# Designing a minibinder against a Mycobacteriales pyridoxamine 5'-phosphate oxidase N-terminal domain-containing protein

Our target, possibly one domain of the full protein: MPLSVSEREQFLSEPHIAALSVSAGESRGPLTVPIWYQYAAGGDLWVLTGAGSEKARLIEAAGRFTMMVERVDPTVRYVSVEGAVARTVPGTDAQLREITERYLAPEKVDAYLDFARAELGEQVAIYLRPEHWRSADMGAA

Our starting binder, 67 residues long: MRDLSPEDREVLEFMVRIFREQAKDLPPEEKEILLPDFFESFGQLFMVYRGVPLGFTKQEFRDLALS

Co-folded model of the target and the binder:
Amino acid sequence: MPLSVSEREQFLSEPHIAALSVSAGESRGPLTVPIWYQYAAGGDLWVLTGAGSEKARLIEAAGRFTMMVERVDPTVRYVSVEGAVARTVPGTDAQLREITERYLAPEKVDAYLDFARAELGEQVAIYLRPEHWRSADMGAA
Amino acid sequence: MRDLSPEDREVLEFMVRIFREQAKDLPPEEKEILLPDFFESFGQLFMVYRGVPLGFTKQEFRDLALS
């Protein structure tokens, strides 16, 4: 069964590991990689990634990308959302903490932040405006 | 190379093997673009599933992966 508007937005608001997909031109299939994201119902979705990363470069060139999330318990469900890049801005330390706290247990957050600040380089926040949705709940596996 | 724990070295060698296989047909400039992206993505997943950050630096990974 397709999800309602409320259901798909609620599911996307939960901290699933997403598949990000972006066009890599006519001679290549899309780049598809796992990523953390932030989303609140009614708003734009955003990701943090390296300022010079392949993701960031391809997203800038394409001007749009897709995010898909899924679960298999308690029911099999996915939500996919595609849209235009709303903006790309420098990532902030507050955003790094926010997205880290979304995905990690509290006692693990500081260790990851130390690692990310030391090793991952300059980050950008890339915002996606949700435009086209696909979703289904297929019941218990 | 810094003296890594056996556990960290095993992870490092695993990452290097996967990266080299994924990048083997890429020209050097594309390997340079892919490498930080790969390190970032792997580091985030590793933290989620193993509960600790990677035990080596991006430079240590780069030195082996592009050698």

Every structure and effect we discuss comes from computation, not from experiment.

## The second helix and the loop beyond it

We begin with two replacements in the binder: proline in place of Ser41 and alanine in place of Val48. Ser41 grazes the target's Pro34 and Lys55, while Val48 rests against its Ile17 and Trp36. With this pair, the modelled complex seems more loosely bound, so we keep the starting design. The variant has no reliable placement, but chemistry offers two suspects: proline disrupts helices, and alanine covers less greasy surface than valine.

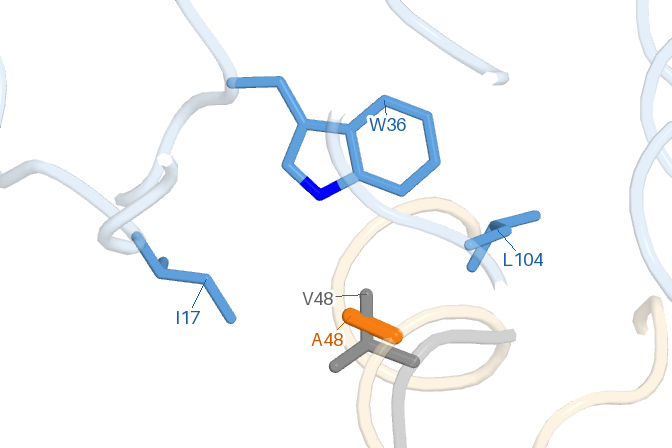
Alanine in place of Val48 near the target's Ile17, Trp36 and Leu104, with the old side chain gray, the new one orange and target residues blue. The close-ups each come from a single predicted structure, whose polar contacts are dashed; the discussion ignores those that don't recur across predictions.

Step 2 puts histidine in place of Phe39, tyrosine in place of Leu45 and arginine in place of Lys58. Phe39 lies against the target's Phe115 and Leu120, Leu45 against its Ile17 and Pro34, and Lys58 hydrogen-bonds with its Glu119. This variant is predicted to lose affinity, and we drop it. Its position is again uncertain; adding polar groups at two hydrophobic contacts may be the trouble.

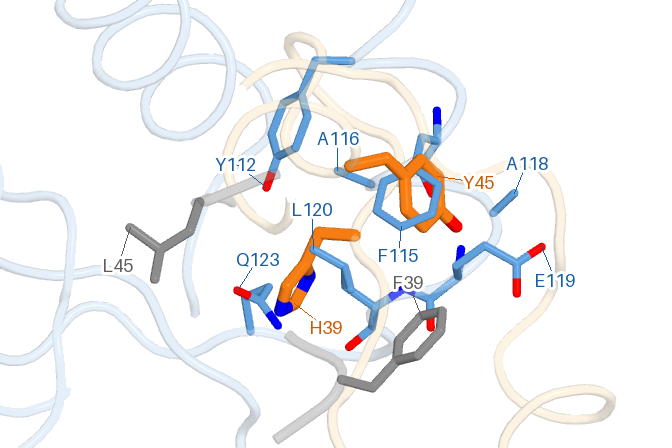
Histidine in place of Phe39 and tyrosine in place of Leu45, overlaid on the earlier design's pose, with the target's Tyr112, Phe115 and Leu120.

Step 3 tries glutamine in place of Leu54, leucine in place of Phe56 and, again, arginine in place of Lys58, beside the target's Glu119. Leu54 leans on the target's Phe115, which Phe56 only brushes. The short version: likely worse binding, so nothing is kept. We have no trustworthy contacts to inspect, though glutamine is plausibly a poorer partner than leucine for an aromatic ring.

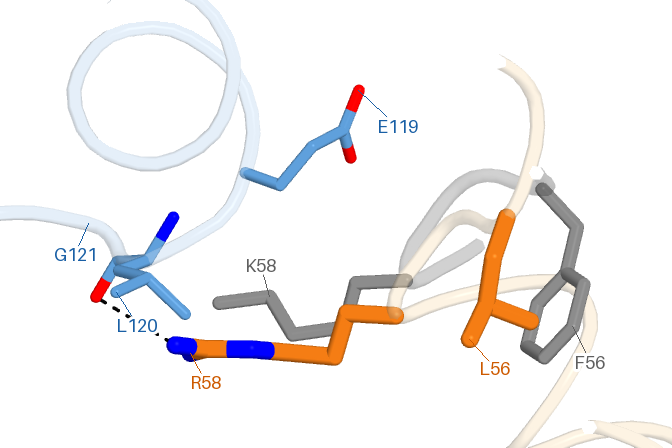
Arginine in place of Lys58 and leucine in place of Phe56, near the target's Glu119, Leu120 and Gly121.

Step 4 brings alanine in place of Met47 and leucine in place of Lys58. The methionine touches the target's Leu104, Lys108 and Tyr112, and the lysine bonds with its Glu119. Predicted affinity increases greatly over the start, and this becomes our working design.

Ala47 still meets the target's Leu104 and Tyr112, and Leu58 keeps a hydrogen bond to Glu119 through its own backbone. Elsewhere, the binder's Gln44 gains a hydrogen bond to the backbone of the target's Trp36, while its Ile33 eases away from the target's Glu54. Perhaps the smaller residue at 47 lets the helix settle closer, but we cannot divide the credit between the replacements.

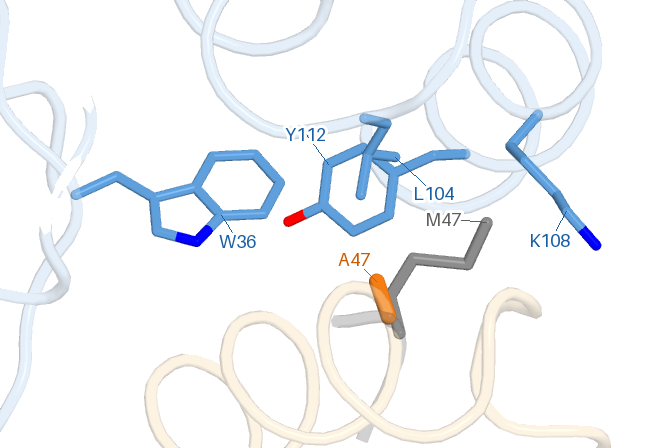
Alanine in place of Met47, among the target's Trp36, Leu104, Lys108 and Tyr112.

Step 5 has leucine in place of Phe39, leucine in place of Ser41 and histidine in place of Pro53. On the target, Phe39 contacts Phe115 and Leu120, Ser41 skims Val33, Pro34 and Lys55, and Pro53 sits against Ala111, Tyr112 and Phe115. With these three, the modelled complex seems just as tightly bound, and the working design stands.

Leu41 now nestles against the target's Val33 and Pro34, but Leu39 retains only Phe115 and His53 only Ala111. The binder's Asp37 also loses its salt bridge to the target's Lys55. Gains and losses may be cancelling.

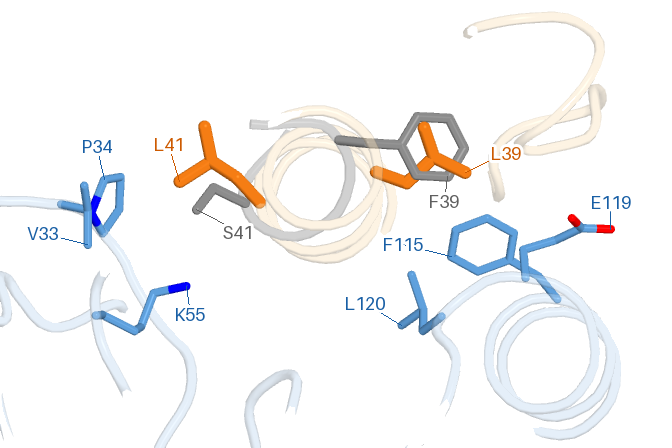
Leucines in place of Phe39 and Ser41, with the target's Val33, Pro34, Lys55, Phe115 and Leu120.

## Along the helices and away from the target

Step 6 introduces leucine in place of Pro28, alanine in place of Gly43 and glutamate in place of Arg62. Gly43 lightly touches the target's Tyr112; the others make no lasting contact. The variant gains predicted affinity, and all three replacements enter the working design.

Ala43 rests its methyl group on the target's Phe115. The binder's Gln44 adds a bond from its own backbone to the target's Trp36, though its Gly51 loses one to the target's Lys108. Alanine also favors a helix more than glycine does, making it an attractive explanation, but the two remote replacements could contribute.

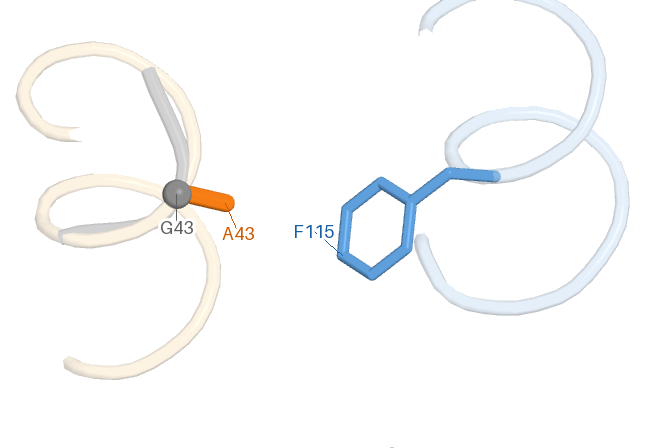
Alanine in place of Gly43, beside the target's Phe115.

Step 7 puts proline in place of Ser5 and lysine in place of Arg20, neither in steady contact with the target. In short, likely no change in binding, and we keep neither. The new residues also stay clear of the interface, which probably explains the result, although the binder's Leu34 slips off the target's Glu54.

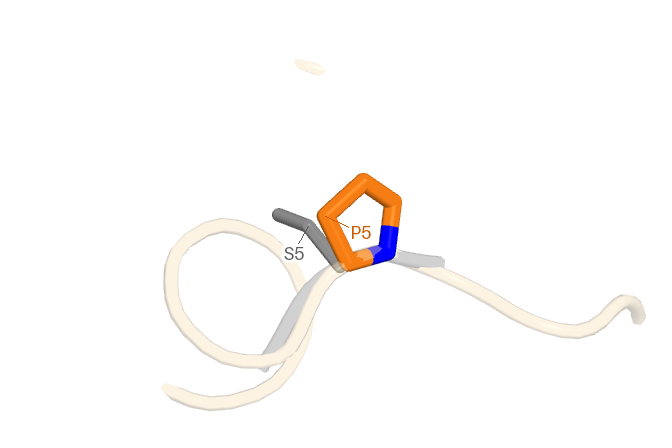
Proline in place of Ser5, with no target residue near enough to be drawn.

In step 8 we have phenylalanine in place of Leu34, which leans on the target's Glu54, and alanine in place of Phe42, which has no regular target partner. Relative to the working design, computed affinity decreases, so both are discarded.

Neither new residue holds a contact. Yet the binder's Ile33 takes over at the target's Glu54, and its Gly51 regains the bond to Lys108, so contacts hardly explain the loss. Removing the large ring at 42 might weaken the binder's own core.

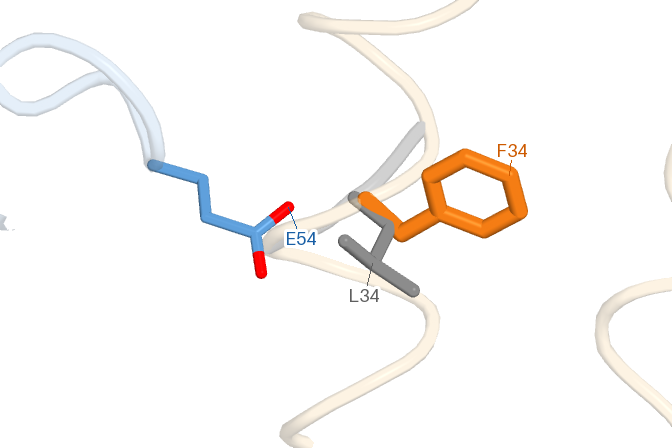
Phenylalanine in place of Leu34, with the target's Glu54.

## The polar patch at the target's Thr49 and Lys55, and its surroundings

Step 9 combines methionine in place of Glu40, tyrosine in place of Ser41 and glutamate in place of Gln44. Glu40 hydrogen-bonds to the target's Thr49, Gln123 and Gly50 backbone, and forms a salt bridge with its Lys55. Ser41 grazes the target's Val33, Pro34 and Lys55, and Gln44 bonds with its Trp36. With these replacements, the modelled complex seems far more loosely bound, and we set them aside.

Met40 touches the target's Thr49 and Leu120 but makes none of the polar bonds. Tyr41 just reaches Pro34, and Glu44 keeps only part of the bonding to Trp36. Losing the carboxylate at 40 is a natural suspect, though it is not isolated here.

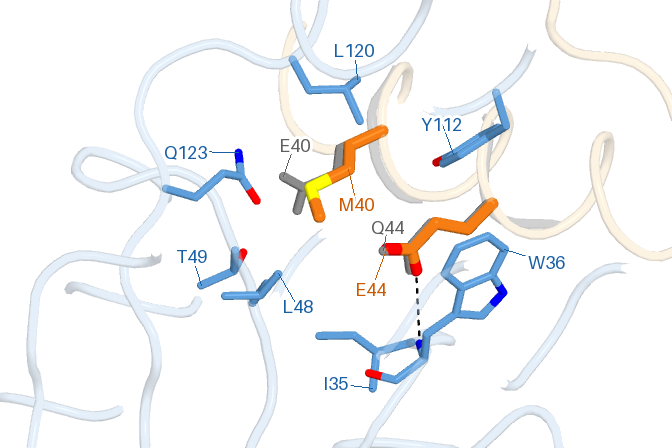
Methionine in place of Glu40 and glutamate in place of Gln44, near the target's Trp36, Thr49, Leu120 and Gln123.

Step 10 uses phenylalanine in place of Ile33, lysine in place of Asp37 and valine in place of Glu40. Ile33 brushes the target's Glu54. Asp37 lies against the target's Ser53 and Glu54, bonds to the backbone of Glu54 and Lys55, and, like Glu40, pairs with the charge of Lys55. The variant is predicted to lose much of its affinity and goes no further.

It cannot be placed with confidence. Presumably it hurts to strip Lys55 of both acidic partners and put a positive charge beside it.

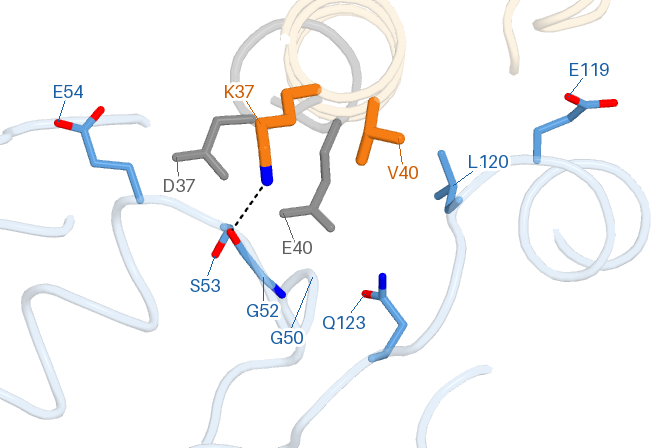
Valine in place of Glu40 and lysine in place of Asp37, with the target's Gly50, Ser53, Glu54 and Gln123.

Step 11 offers glutamate in place of Asp37, at the target's Ser53 to Lys55, and phenylalanine in place of Tyr49, which skims the target's Ile17. The short version: probably no change in binding, so the working design stays.

Glu37 preserves the backbone bonds and the salt bridge, while Phe49 has no steady contact. Position 37 apparently accepts either acid, despite the like charge of the target's Glu54 nearby.

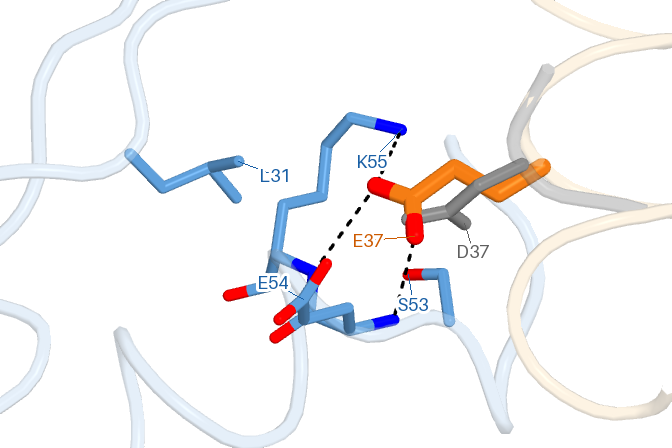
Glutamate in place of Asp37, beside the target's Ser53, Glu54 and Lys55.

Step 12 puts histidine in place of Glu40, in the polar patch, and tyrosine in place of Pro53, against the target's Ala111, Tyr112 and Phe115. Predicted affinity falls far below that of the working design, which we retain.

No dependable pose emerges. Histidine can form hydrogen bonds, but lacks the negative charge that suits the target's Lys55. The bulk of tyrosine could add to the problem.

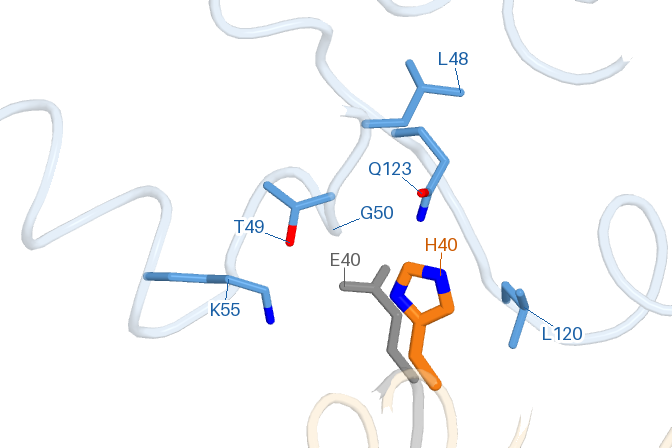
Histidine in place of Glu40, among the target's Thr49, Gly50, Lys55 and Gln123.

Step 13 tries phenylalanine in place of Ser41, lightly touching the target's Val33, Pro34 and Lys55, and aspartate in place of Leu45, seated on its Ile17 and Pro34. With this pair, the computed complex seems much more loosely bound, and neither is kept.

Phe41 gains a firm contact with Pro34, but Asp45 scarcely reaches either of leucine's partners. The binder's Asp37 and Gln44 also lose some hydrogen bonding. A short, charged side chain probably suits this greasy spot poorly, and the ring at 41 may nudge the helix.

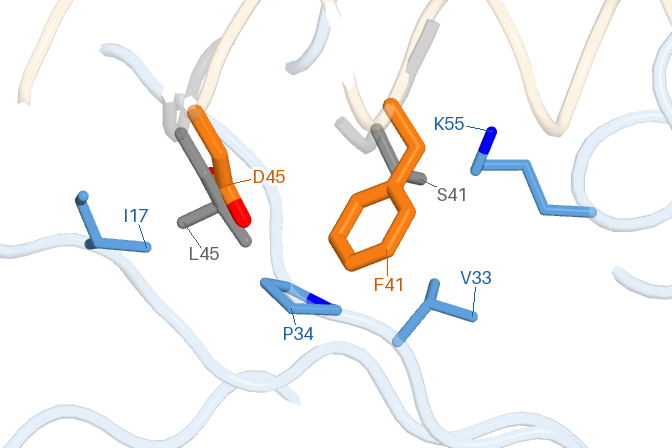
Phenylalanine in place of Ser41 and aspartate in place of Leu45, with the target's Ile17, Val33, Pro34 and Lys55.

Step 14 has proline in place of Glu40, with its network of polar bonds, and isoleucine in place of Phe56, which brushes the target's Phe115. This variant loses a great deal of predicted affinity and is dropped. Its placement is unresolved, but proline would both remove the carboxylate and strain the helix.

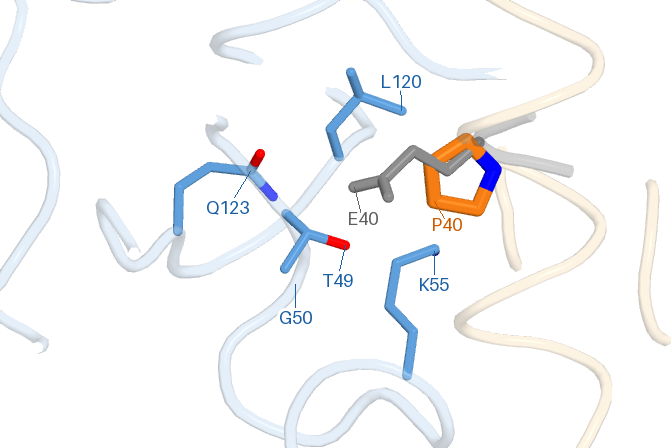
Proline in place of Glu40, near the target's Thr49, Gly50, Lys55 and Gln123.

Step 15 brings tyrosine in place of Asp37, glutamate in place of Phe39 and aspartate in place of Glu40. The two original acids share the target's Lys55, and Phe39 covers its Phe115 and Leu120. In brief, likely much worse binding, and we keep the working design.

Without a credible pose, we can only infer: 37 loses its charge, 39 carries a charge toward a hydrophobic surface, and aspartate may be too short at 40. We cannot tell whether that shortening alone would be tolerated.

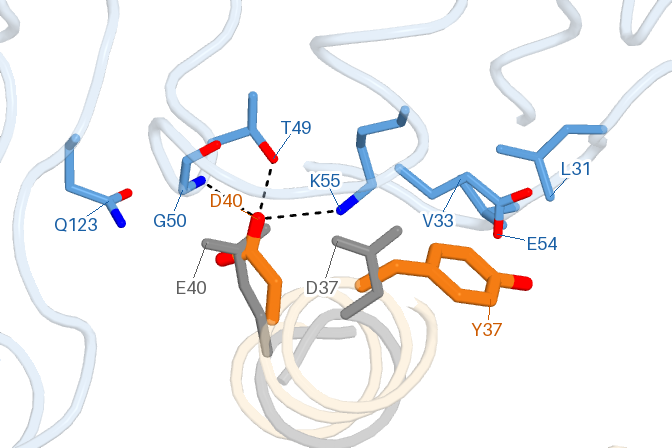
Tyrosine in place of Asp37 and aspartate in place of Glu40, with the target's Thr49, Glu54, Lys55 and Gln123.

Step 16 pairs glutamate in place of Asp37 with leucine in place of Glu40, again changing both partners of the target's Lys55. Against the working design, modelled affinity decreases sharply, so we move on without them.

Glu37 keeps its salt bridge, while Leu40 touches the target's Thr49 and Leu120 with no polar bonds. Because glutamate at 37 was tolerated in step 11, this points strongly to position 40. Hydrophobic contact there apparently cannot substitute for the carboxylate.

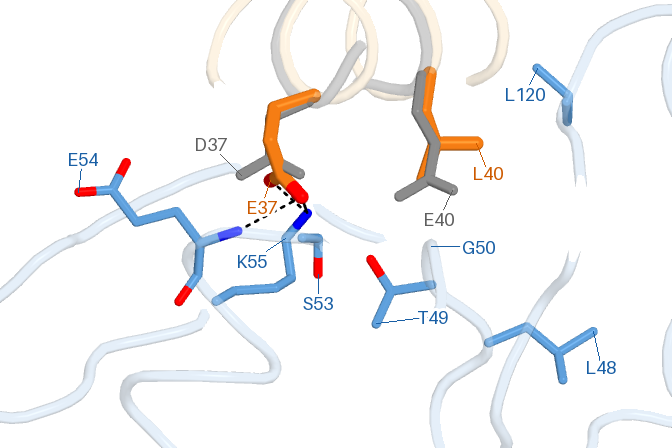
Glutamate in place of Asp37 and leucine in place of Glu40, near the target's Thr49, Ser53, Glu54 and Lys55.

## The first helix and the edge at the target's Glu119

Step 17 puts valine in place of Ile18, methionine in place of Leu26 and histidine in place of Leu58. Only Leu58 engages the target, through its backbone bond to Glu119. With these replacements, the modelled complex seems about as tightly bound, and the working design is unchanged.

His58 makes the same bond, as we might expect of a main-chain interaction, and Val18 and Met26 remain off the interface. Small contact shifts elsewhere have no evident net effect.

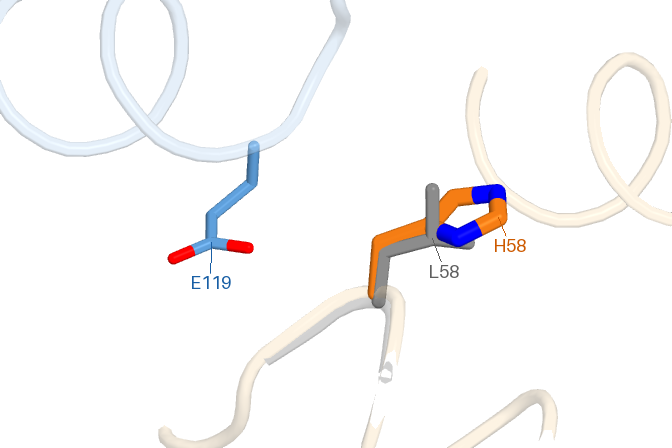
Histidine in place of Leu58, beside the target's Glu119.

## What this target wants

The best design comes from step 6 and carries Leu28, Ala43, Ala47, Leu58 and Glu62. Its interface is modelled with confidence, and it is predicted to bind far better than the start.

Its sequence: MRDLSPEDREVLEFMVRIFREQAKDLPLEEKEILLPDFFESFAQLFAVYRGVPLGFTLQEFEDLALS

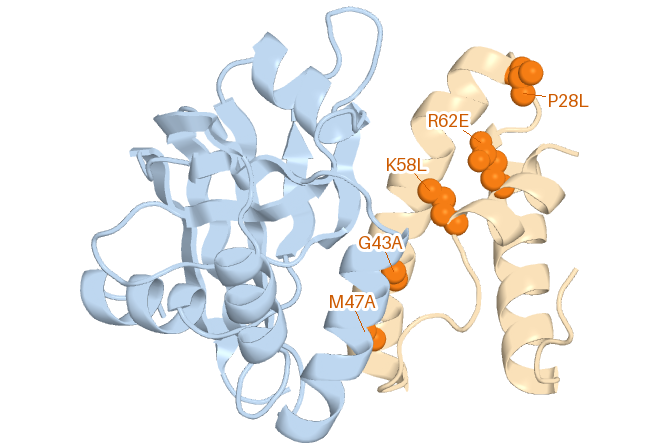
The final complex, with the target pale blue, the binder pale orange and the side chains that differ from the start as orange spheres.

Above all, the predictions favor glutamate at binder position 40, facing the target's Thr49, Gly50, Lys55 and Gln123. Every variant that replaces it fares far worse, although each carries other replacements too. They also favor an acid of either length at 37, and keeping Gln44 against the target's Trp36.

Around those polar bonds, they favor hydrophobic side chains on the binder: Leu45 and Val48 toward the target's Ile17, and Phe39, Pro53 and Leu54 toward its Phe115. Small alanines at 43 and 47 suit the surface formed by the target's Leu104, Tyr112 and Phe115, though each arrives with other replacements. At 58, leucine and histidine both maintain the backbone bond to the target's Glu119.

The predictions argue against proline in the middle of the binding helix, against losing the acids beside the target's Lys55, and against charges at binder positions 39 and 45. More tentatively, they discourage aromatic rings at 41 and trimming Phe42, a residue that may matter without steadily touching the target.